The target was a SnoaL-like domain-containing protein.

Target sequence: MPSRREADGAEPESGRQGGDANGEGPGDERDKRGPVALARAYYGALDTGEYDRLRSLLDPGFVQNRPDRTFEGRDRFVAFMRDERPNTDTTHVVERVYPAGPGVAVRGRLLDADGEELFAFVDVFGVEDGRLTALETYAADS

Starting antibody Fv, numbered sequentially along each chain: VH: EVQLQQSGPELEKPGASVKISCMASGYTFTDYSMNWVKQSNGKSLEWIGNIDPGSGDTRYNQKFKDKATLTVDKSSSTAYMQLKSLTSEDSAVYYCARPDSPTKNHSVMAYWGQGTSVTVSS VL: DIVMTQSPATLSVTPGDRVSLSCRASQSLMKLFHWYQQKSHESPRLLIKYGKPTDIPSRFSGSGSGSDFTLSINSVEPEDVGVYYCQNAVTLPLTFGSGTKLEIK

Predicted structure:
């Protein structure tokens, strides 16, 4: 998957392979990340409130299904995460990662600001062209 | 001891504005958001919005975004809510309420003011 | 907005009764919900946060999954008279149920 053109569009990453799949080169993150790294970056962006970065990880047609609702489209999803969550001071703790073909499943727990568990979850990510295309979220009962 | 002391009852005419205060004590005011809640007819509860006193950032229930304005004065540890263009539908008891955990976690209303009655006469 | 539907509207009981107050949400809340008690002429008091009791008498408990939630009082005492509200905490705006009034026969 290391095609530089999947960053898209216009800008080649200036030709360098300075970011291998795990590199941190500025402005070139999409080309260098596998599914696990994308999922971890997704949680990092949410947990730190970096919504421009969150947006950059997602395909424009990103869809999330979760227990309470479905989000269709990257813009609606990011706006909700920025503006409509009652608690944005949470931490996603990744407990186990399950590779799933081009995507990944993550088992984890969501913690509040005091470190108390809100709920356990399983997130199943779809990935194409270095971006998250889909997320199915399952929350554990009790 | 956390305390939220609200201003006294208001009686107003339609079209007027009112500004309700909520003075906080017993904690660091800028560490916790402040919610505002409307209680109509002694029963129905509606969340109006909240404010982060450190940054001044606000979130509003869309129903109230053109009715209420939330502000703070950090030097006096006081949150304010202004209601404008009053109608009889604004007659209610209004509460300020603080969460039990730091800013950015707003949903748990653990400490409440005593309430401020607003009556809009015809 | 998430609609919270409480039933019954009023519940008349005898001290010592076991009672259950129901709250149904228009969408799944997962475990992101709260319960409040409001006694006459008082401000609301937080009882249950995220489905778990706060520092409250042990006779109170919360249960439920998905969109259906119950507040239980295993032996009602006279001081439990008041109105009980459930609250959505999964998305803004925060929304409340219409309340269940608990009264003594």
């Amino acid at each position: 998957m290391p095609s530089r053109r999947e960053a898209d569009g216009a800008e080649p990453e200036s030709g360098r392979q300075g970011g291998d799949a795990n590199g941190e080169g500025p402005g070139d993150e999409r080309d260098k990340r596998g599914p696990v790294a994308l999922a971890r970056a997704y949680y990092g962006a949410l947990d730190t409130g970096e919504y421009d970065r969150l947006r950059s990880l997602l395909d424009p047609g990103f869809v999330q299904n979760r227990p309470d609702r479905t989000f269709e489209g990257r813009d609606r999803f990011v706006a909700f995460m920025r503006d409509e969550r009652p608690n944005t001071d949470t931490t996603h703790v990744v407990e186990r990662v399950y590779p799933a073909g081009p995507g990944v499943a993550v088992r984890g727990r969501l913690l509040d600001a005091d470190g108390e568990e809100l709920f356990a979850f399983v997130d199943v990510f779809g990935v194409e062209d270095g971006r998250l295309t889909a997320l199915e979220t399952y929350a554990a009962d009790s | 001891e956390v305390q939220l002391q609200q201003s006294g009852p208001e009686l107003e005419k339609p079209g007027a504005s009112v500004k309700i205060s909520c003075m906080a004590s017993g904690y660091t005011f800028t560490d916790y958001s402040m919610n505002w809640v409307k209680q109509s007819n002694g029963k129905s509860l509606e969340w109006i919005g909240n404010i982060d006193p450190g940054s001044g950032d606000t979130r509003y229930n869309q129903k109230f975004k053109d009715k209420a304005t939330l502000t703070v004065d950090k030097s006096s540890s006081t949150a304010y809510m202004q209601l404008k263009s009053l109608t009889s539908e604004d007659s209610a008891v209004y509460y300020c309420a603080r969460p039990d955990s730091p800013t950015k976690n707003h949903s748990v209303m653990a400490y409440w003011g005593q309430g401020t009655s607003v009556t809009v006469s015809s | 907005d998430i609609v919270m539907t409480q039933s019954p509207a009023t519940l008349s009981v005898t001290p010592g009764d076991r009672v259950s107050l129901s709250c149904r949400a228009s969408q799944s809340l997962m475990k992101l919900f709260h319960w409040y008690q409001q006694k006459s002429h008082e401000s609301p008091r937080l009882l249950i946060k995220y489905g778990k009791p706060t520092d409250i008498p042990s006779r109170f408990s919360g249960s439920g999954s998905g969109s259906d939630f119950t507040l239980s009082i295993n032996s009602v005492e006279p001081e439990d008279v008041g109105v009980y509200y459930c609250q959505n905490a999964v998305t803004l705006p925060l929304t409340f149920g219409s309340g269940t009034k608990l009264e003594i026969k």

All structures and binding effects here were model predictions, and experiments might show otherwise.

The first variant was VH N105R + VL L94Y. VH Asn105 had packed on target Asn87, and VL Leu94 on target Pro86. Predicted binding was greatly reduced. No reliable pose emerged; either larger side chain may have crowded this target loop.

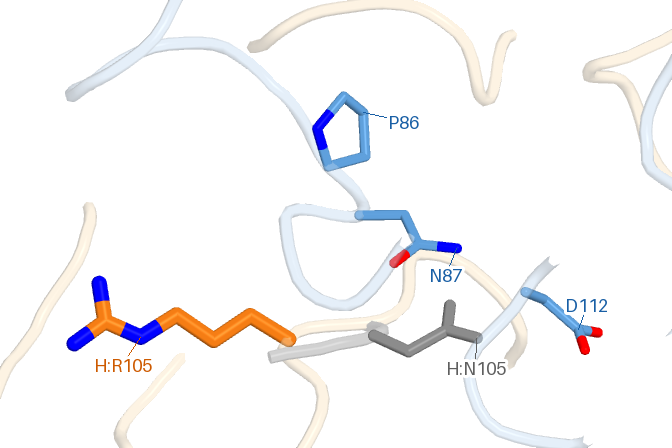
VH N105R overlaid on the earlier pose near target Pro86 and Asn87, with the old side chain gray, the new orange and the target blue. In every panel, a dashed line is a polar contact in that particular model; the text goes by what most predictions agree on, which may be fewer bonds.

Next came VH P102A + VL L32S + T91E + L92V. VH Pro102 had grazed target Asp114, VL Leu32 had packed on target Leu118 and Phe119, and VL Thr91 on target Phe80. VL Leu92 had lain against target Glu84 and Pro86, with a backbone hydrogen bond to the former. The combination severely impaired modelled binding. Its placement was uncertain, perhaps because serine and glutamate suited their hydrophobic neighbors poorly.

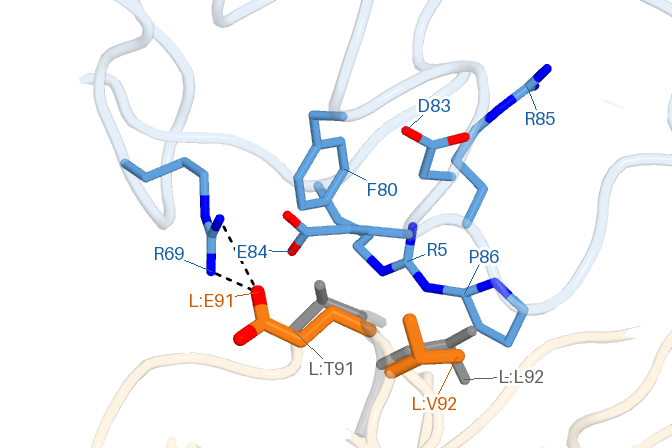
VL T91E + L92V near target Phe80, Glu84 and Pro86.

VL L32M + T91F changed the residues resting on target Leu118 and Phe119 and on target Phe80, respectively. The binder's predicted hold was much weaker. No dependable complex was obtained although both replacements were hydrophobic, suggesting that shape also mattered.

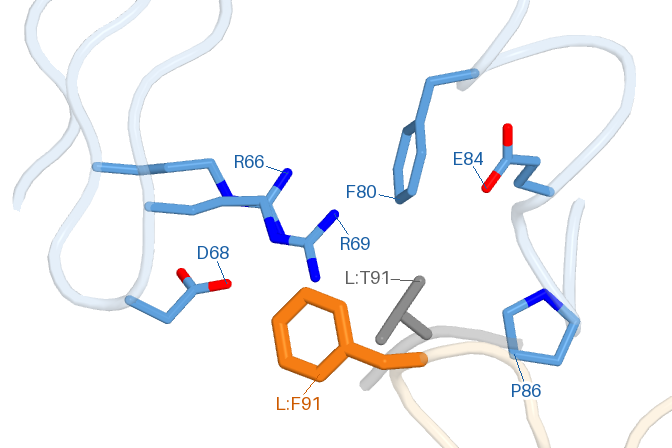
VL T91F near target Phe80 and Glu84.

In VL L92N + L94F, both original leucines had touched target Pro86, and VL Leu92 also target Glu84. Computed engagement fell far below that of the working design. The pose was unresolved; lost nonpolar packing at VL 92 or a ring at VL 94 could have been responsible.

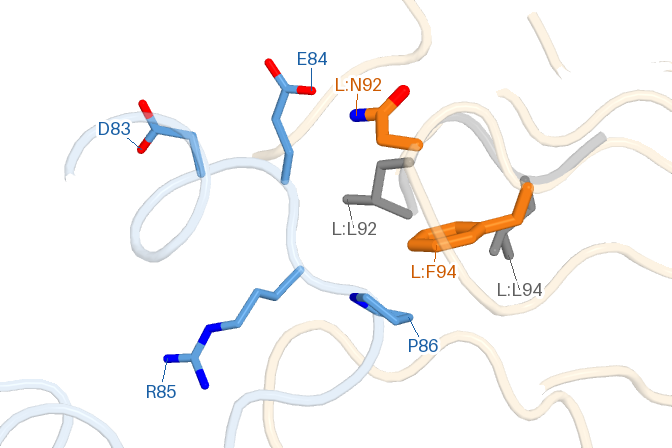
VL L92N + L94F beside target Glu84 to Pro86.

VL K31S + T91F replaced a lysine lying on target Asp141 and Ser142 and the threonine on target Phe80. The predicted verdict was a badly impaired binder. It could not be placed reliably. The recurrence of T91F cast suspicion on bulk there, though removing a positive charge near an aspartate might also have hurt.

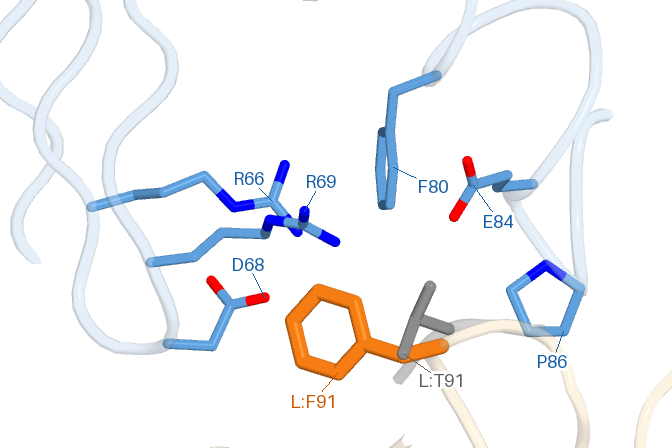
VL T91F overlaid on the earlier pose near target Arg69 and Phe80.

VL Y50I altered a CDR-L2 tyrosine that had packed on target Leu118. Predicted binding was reduced. With no trustworthy pose after this single mutation, the likely inference was that isoleucine could not replace the tyrosine's flat ring, its hydroxyl or both.

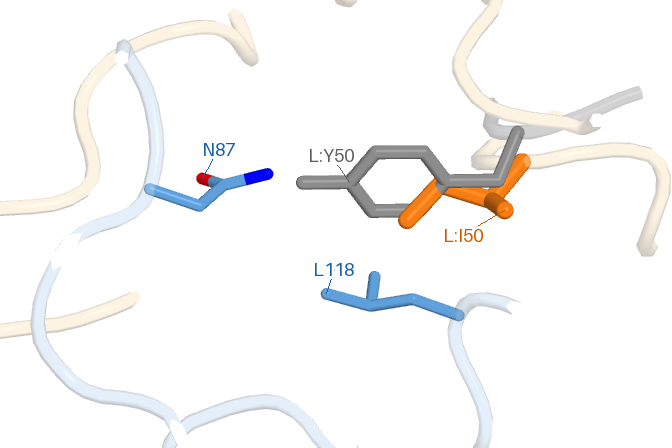
VL Y50I beside target Asn87 and Leu118.

VH S107Y + VL L94W involved a serine that had brushed target Pro86 and the leucine packed against that proline. The pair sharply impaired modelled binding. Its orientation was indeterminate, and there may have been too little room for the aromatic rings.

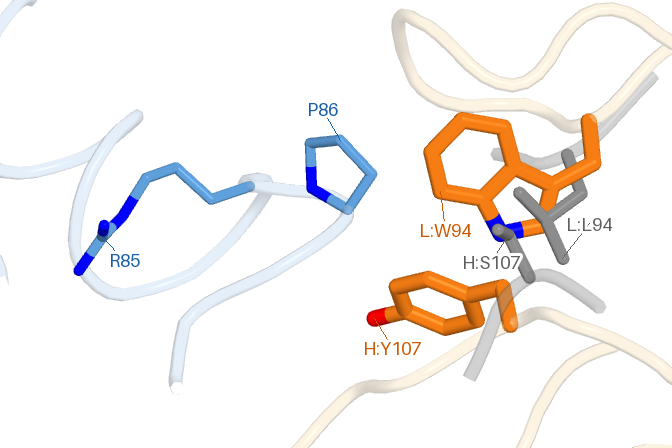
VH S107Y + VL L94W around target Arg85 and Pro86.

Before VH R59K + T103R, VH Arg59 had hydrogen-bonded to the backbone of target Arg85, and VH Thr103 had just reached target Asp89. The predicted hold was essentially unchanged, and the variant was not retained. VH Lys59 only skimmed target Arg82 and Asp83, but VH Arg103 packed on target Asp89. VH Asn105 gained packing and a hydrogen bond with that aspartate, and the VH Ser107 backbone bonded to target Asn87. Gains and losses may have cancelled.

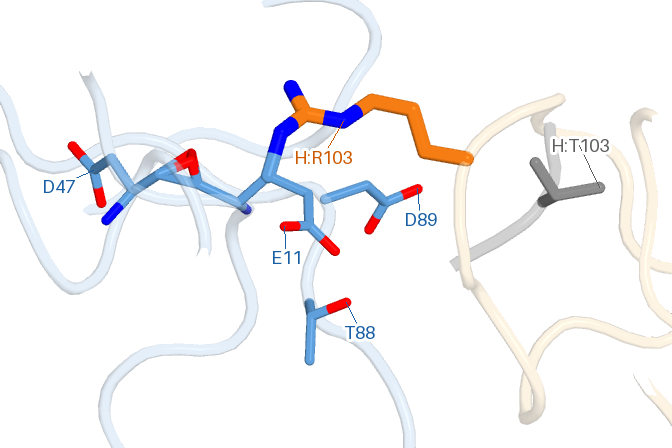
VH T103R near target Thr88 and Asp89.

In VH M109L + VL M30I, the VH methionine had made no lasting target contact, whereas VL Met30 had packed on target Pro67, Phe119 and Ala139. Computed engagement improved, and this became the working design. VH Leu109 remained out of contact, while VL Ile30 packed on target Pro67, Asp68 and Phe119. Hydrogen bonds appeared from VH Ser101 to target Asp89 and from the VL Ala89 backbone to target Asn87, and VL Lys49 formed a salt bridge with target Asp114. Less flexible side chains may have settled the loops, although neither mutation was isolated.

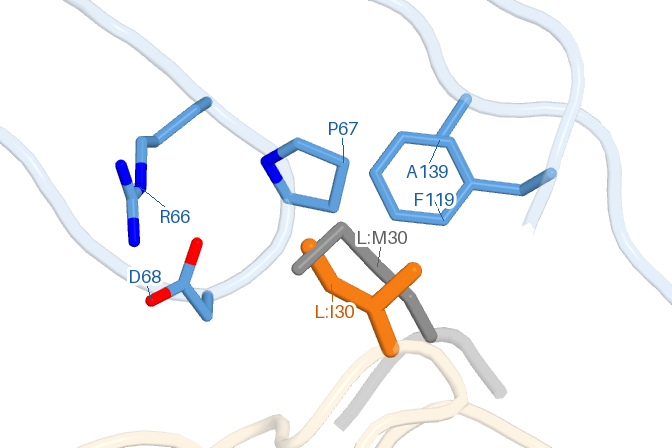
VL M30I among target Pro67, Asp68, Phe119 and Ala139.

VL I30F + Y50S + A89I + L94M followed. Besides the new VL Ile30 and Ala89 contacts, it affected VL Tyr50, now bonded to target Asn87 and packed on target Leu118, and VL Leu94 on target Pro86. The predicted verdict was a far poorer binder. No convincing pose was found. Losing the tyrosine was a plausible cause, given Y50I, as was crowding at VL 30 or 89.

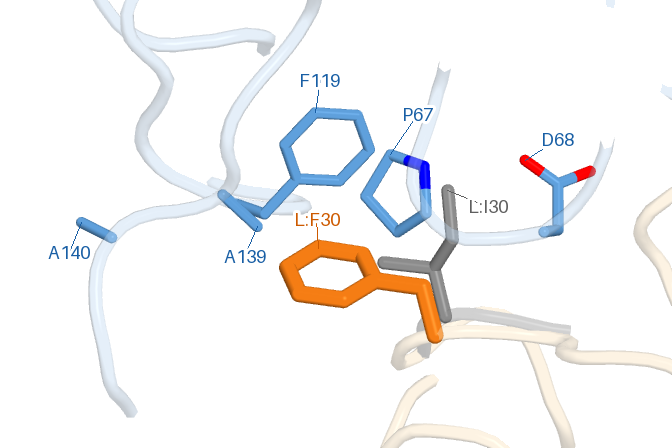
VL I30F near target Pro67, Phe119 and Ala139.

The next variant was VH H106N + VL K31R + V90L + L94Q. VH His106 had held target Pro86 through packing and a backbone hydrogen bond, and VL Leu94 had packed there too. VL Lys31 had rested on target Asp141 and Ser142, while VL Val90 had only grazed target Asp68 and nearby residues. Predicted binding improved, and all four mutations were carried forward.

VL Arg31 formed a salt bridge with target Glu117, VL Leu90 packed on target Asp68, and VL Gln94 kept the Pro86 contact, which VH Asn106 touched only lightly. VH Thr103 packed on target Asp89 and Ala113, and VH Ser101 switched its hydrogen bond to target Asp114. The VL Lys49 bridge and VL Ala89 bond disappeared. The longer reach of arginine and leucine may have helped, but individual contributions were unresolved.

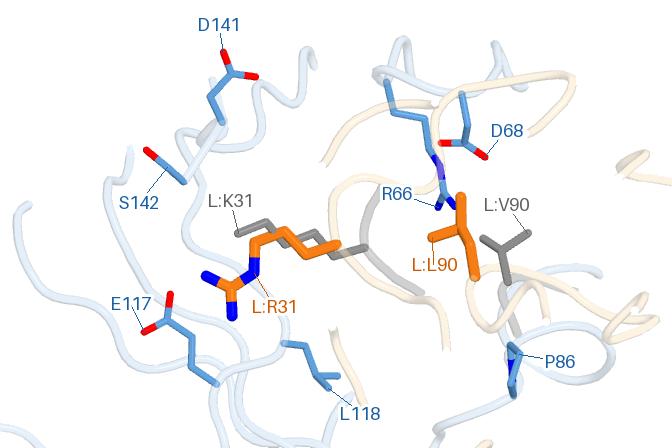
VL K31R + V90L near target Asp68, Glu117 and Asp141.

VL L92I changed the leucine lying on target Glu84 and Pro86. It hardly moved modelled binding and was not kept. Isoleucine preserved that packing and the backbone bond to target Glu84, probably because of its similar size and hydrophobicity, although VH Thr103 lost its packing on target Asp89.

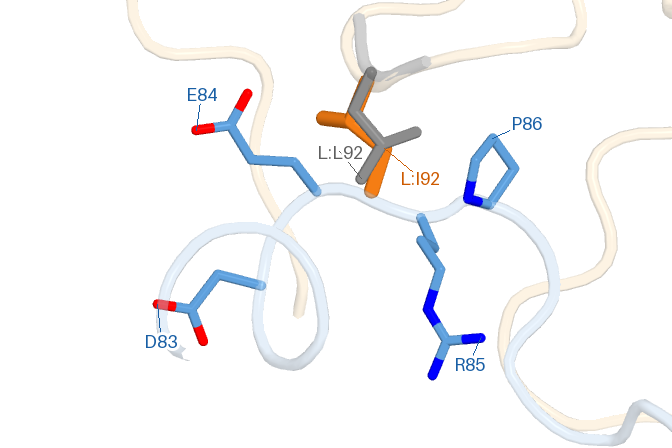
VL L92I beside target Glu84 and Pro86.

VH A110R + VL L92I paired the same mutation with one at an alanine lacking steady target contact. The predicted hold was about the same, and the working design stood. VL Ile92 again reproduced the leucine's contacts, and VH Arg110 found no stable partner, so its charge apparently added little.

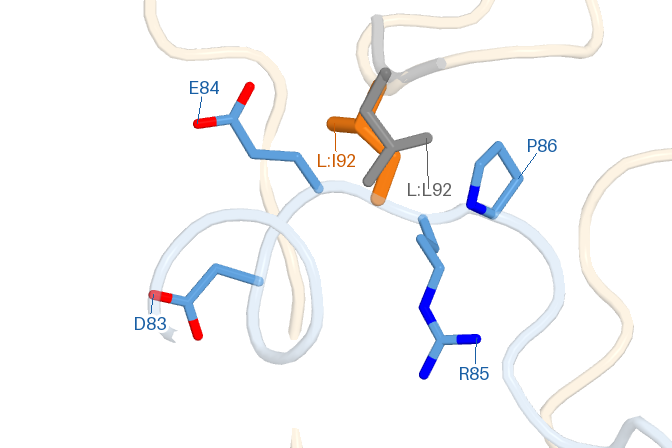
VL L92I, from the variant with VH A110R, near target Glu84 to Pro86.

VH S107R + VL Y50D removed a serine hydrogen-bonded to target Asn87 and the tyrosine on target Leu118. Computed engagement dropped far below that of the working design. The pose was uncertain. Arginine may have been too large, while aspartate gave up the ring and brought negative charge toward an acidic stretch of the target.

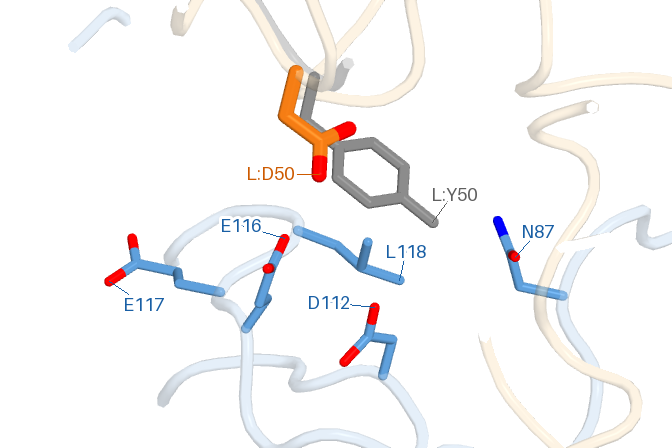
VL Y50D overlaid on the earlier pose near target Asn87, Glu117 and Leu118.

VH R59K + T103N replaced the arginine bonded to the target Arg85 backbone and the threonine on target Asp89 and Ala113. The predicted verdict was a severely impaired binder. No credible pose remained. R59K had been tolerated alongside T103R in an earlier background, so asparagine may have failed to compensate for it, though the contacts could not settle this.

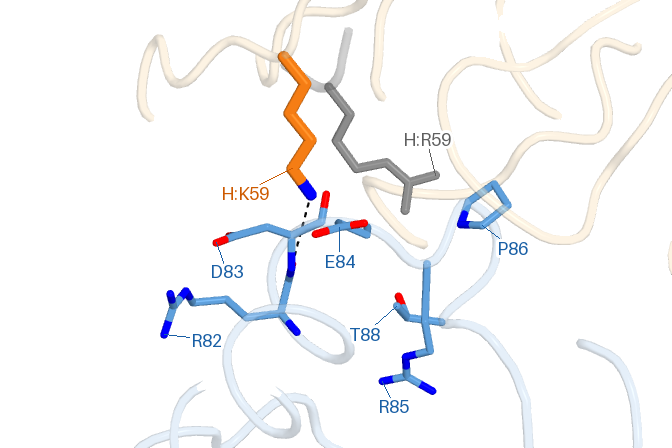
VH R59K near target Asp83, Arg85 and Pro86.

VH T103S trimmed a methyl group from the same threonine on target Asp89 and Ala113. Predicted binding improved, and the mutation was retained. VH Ser103 packed only on target Asp89, and VL Thr91 gained a hydrogen bond to the target Glu84 backbone. A small shift in seating may have been responsible; size alone was no explanation, since arginine had been accommodated here.

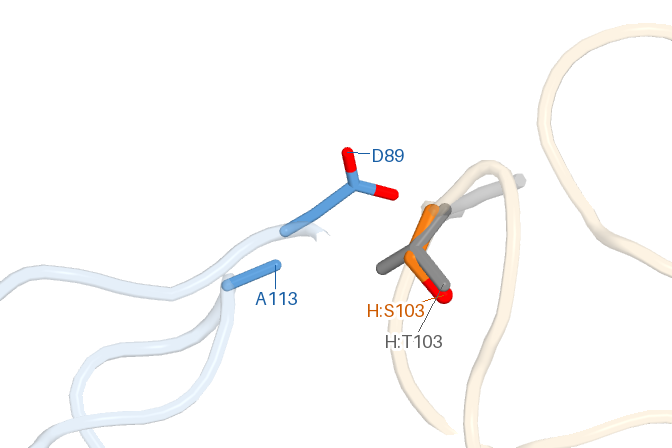
VH T103S beside target Asp89 and Ala113.

This variant was the best overall, with a confidently modelled interface and far better predicted binding than the starting design. It carried VH T103S + H106N + M109L and VL M30I + K31R + V90L + L94Q.

Final sequence: VH: EVQLQQSGPELEKPGASVKISCMASGYTFTDYSMNWVKQSNGKSLEWIGNIDPGSGDTRYNQKFKDKATLTVDKSSSTAYMQLKSLTSEDSAVYYCARPDSPSKNNSVLAYWGQGTSVTVSS VL: DIVMTQSPATLSVTPGDRVSLSCRASQSLIRLFHWYQQKSHESPRLLIKYGKPTDIPSRFSGSGSGSDFTLSINSVEPEDVGVYYCQNALTLPQTFGSGTKLEIK

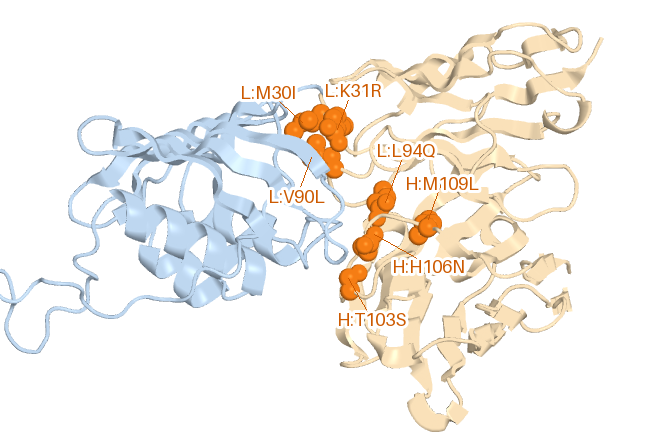
The final complex, with the target pale blue, the binder pale orange and the mutated side chains as orange spheres.

The predictions favored a binder that hydrogen-bonded along target Glu84 to Asp89, often backbone to backbone. VH Arg59, VH Lys104 to Ser107, and VL Tyr50, Thr91 and Leu92 supplied these bonds. Single mutations supported serine at VH 103, tyrosine over isoleucine at VL 50, and either leucine or isoleucine at VL 92.

Beside that loop, the favored design set aliphatic VL Ile30 and Leu32 against the patch formed by target Pro67, Leu118, Phe119 and Ala139. It placed VL Leu90 on target Asp68, compact VL Thr91 on target Phe80, VL Gln94 on target Pro86, and positive VL Arg31 by target Glu117 and Asp141.

The predictions argued against replacing VL Tyr50 or Leu32, against aromatic rings at VL 30, 91 or 94, and against bulky residues at VH 105 or 107. Except for VL Tyr50, these cautions rested solely on combined mutations.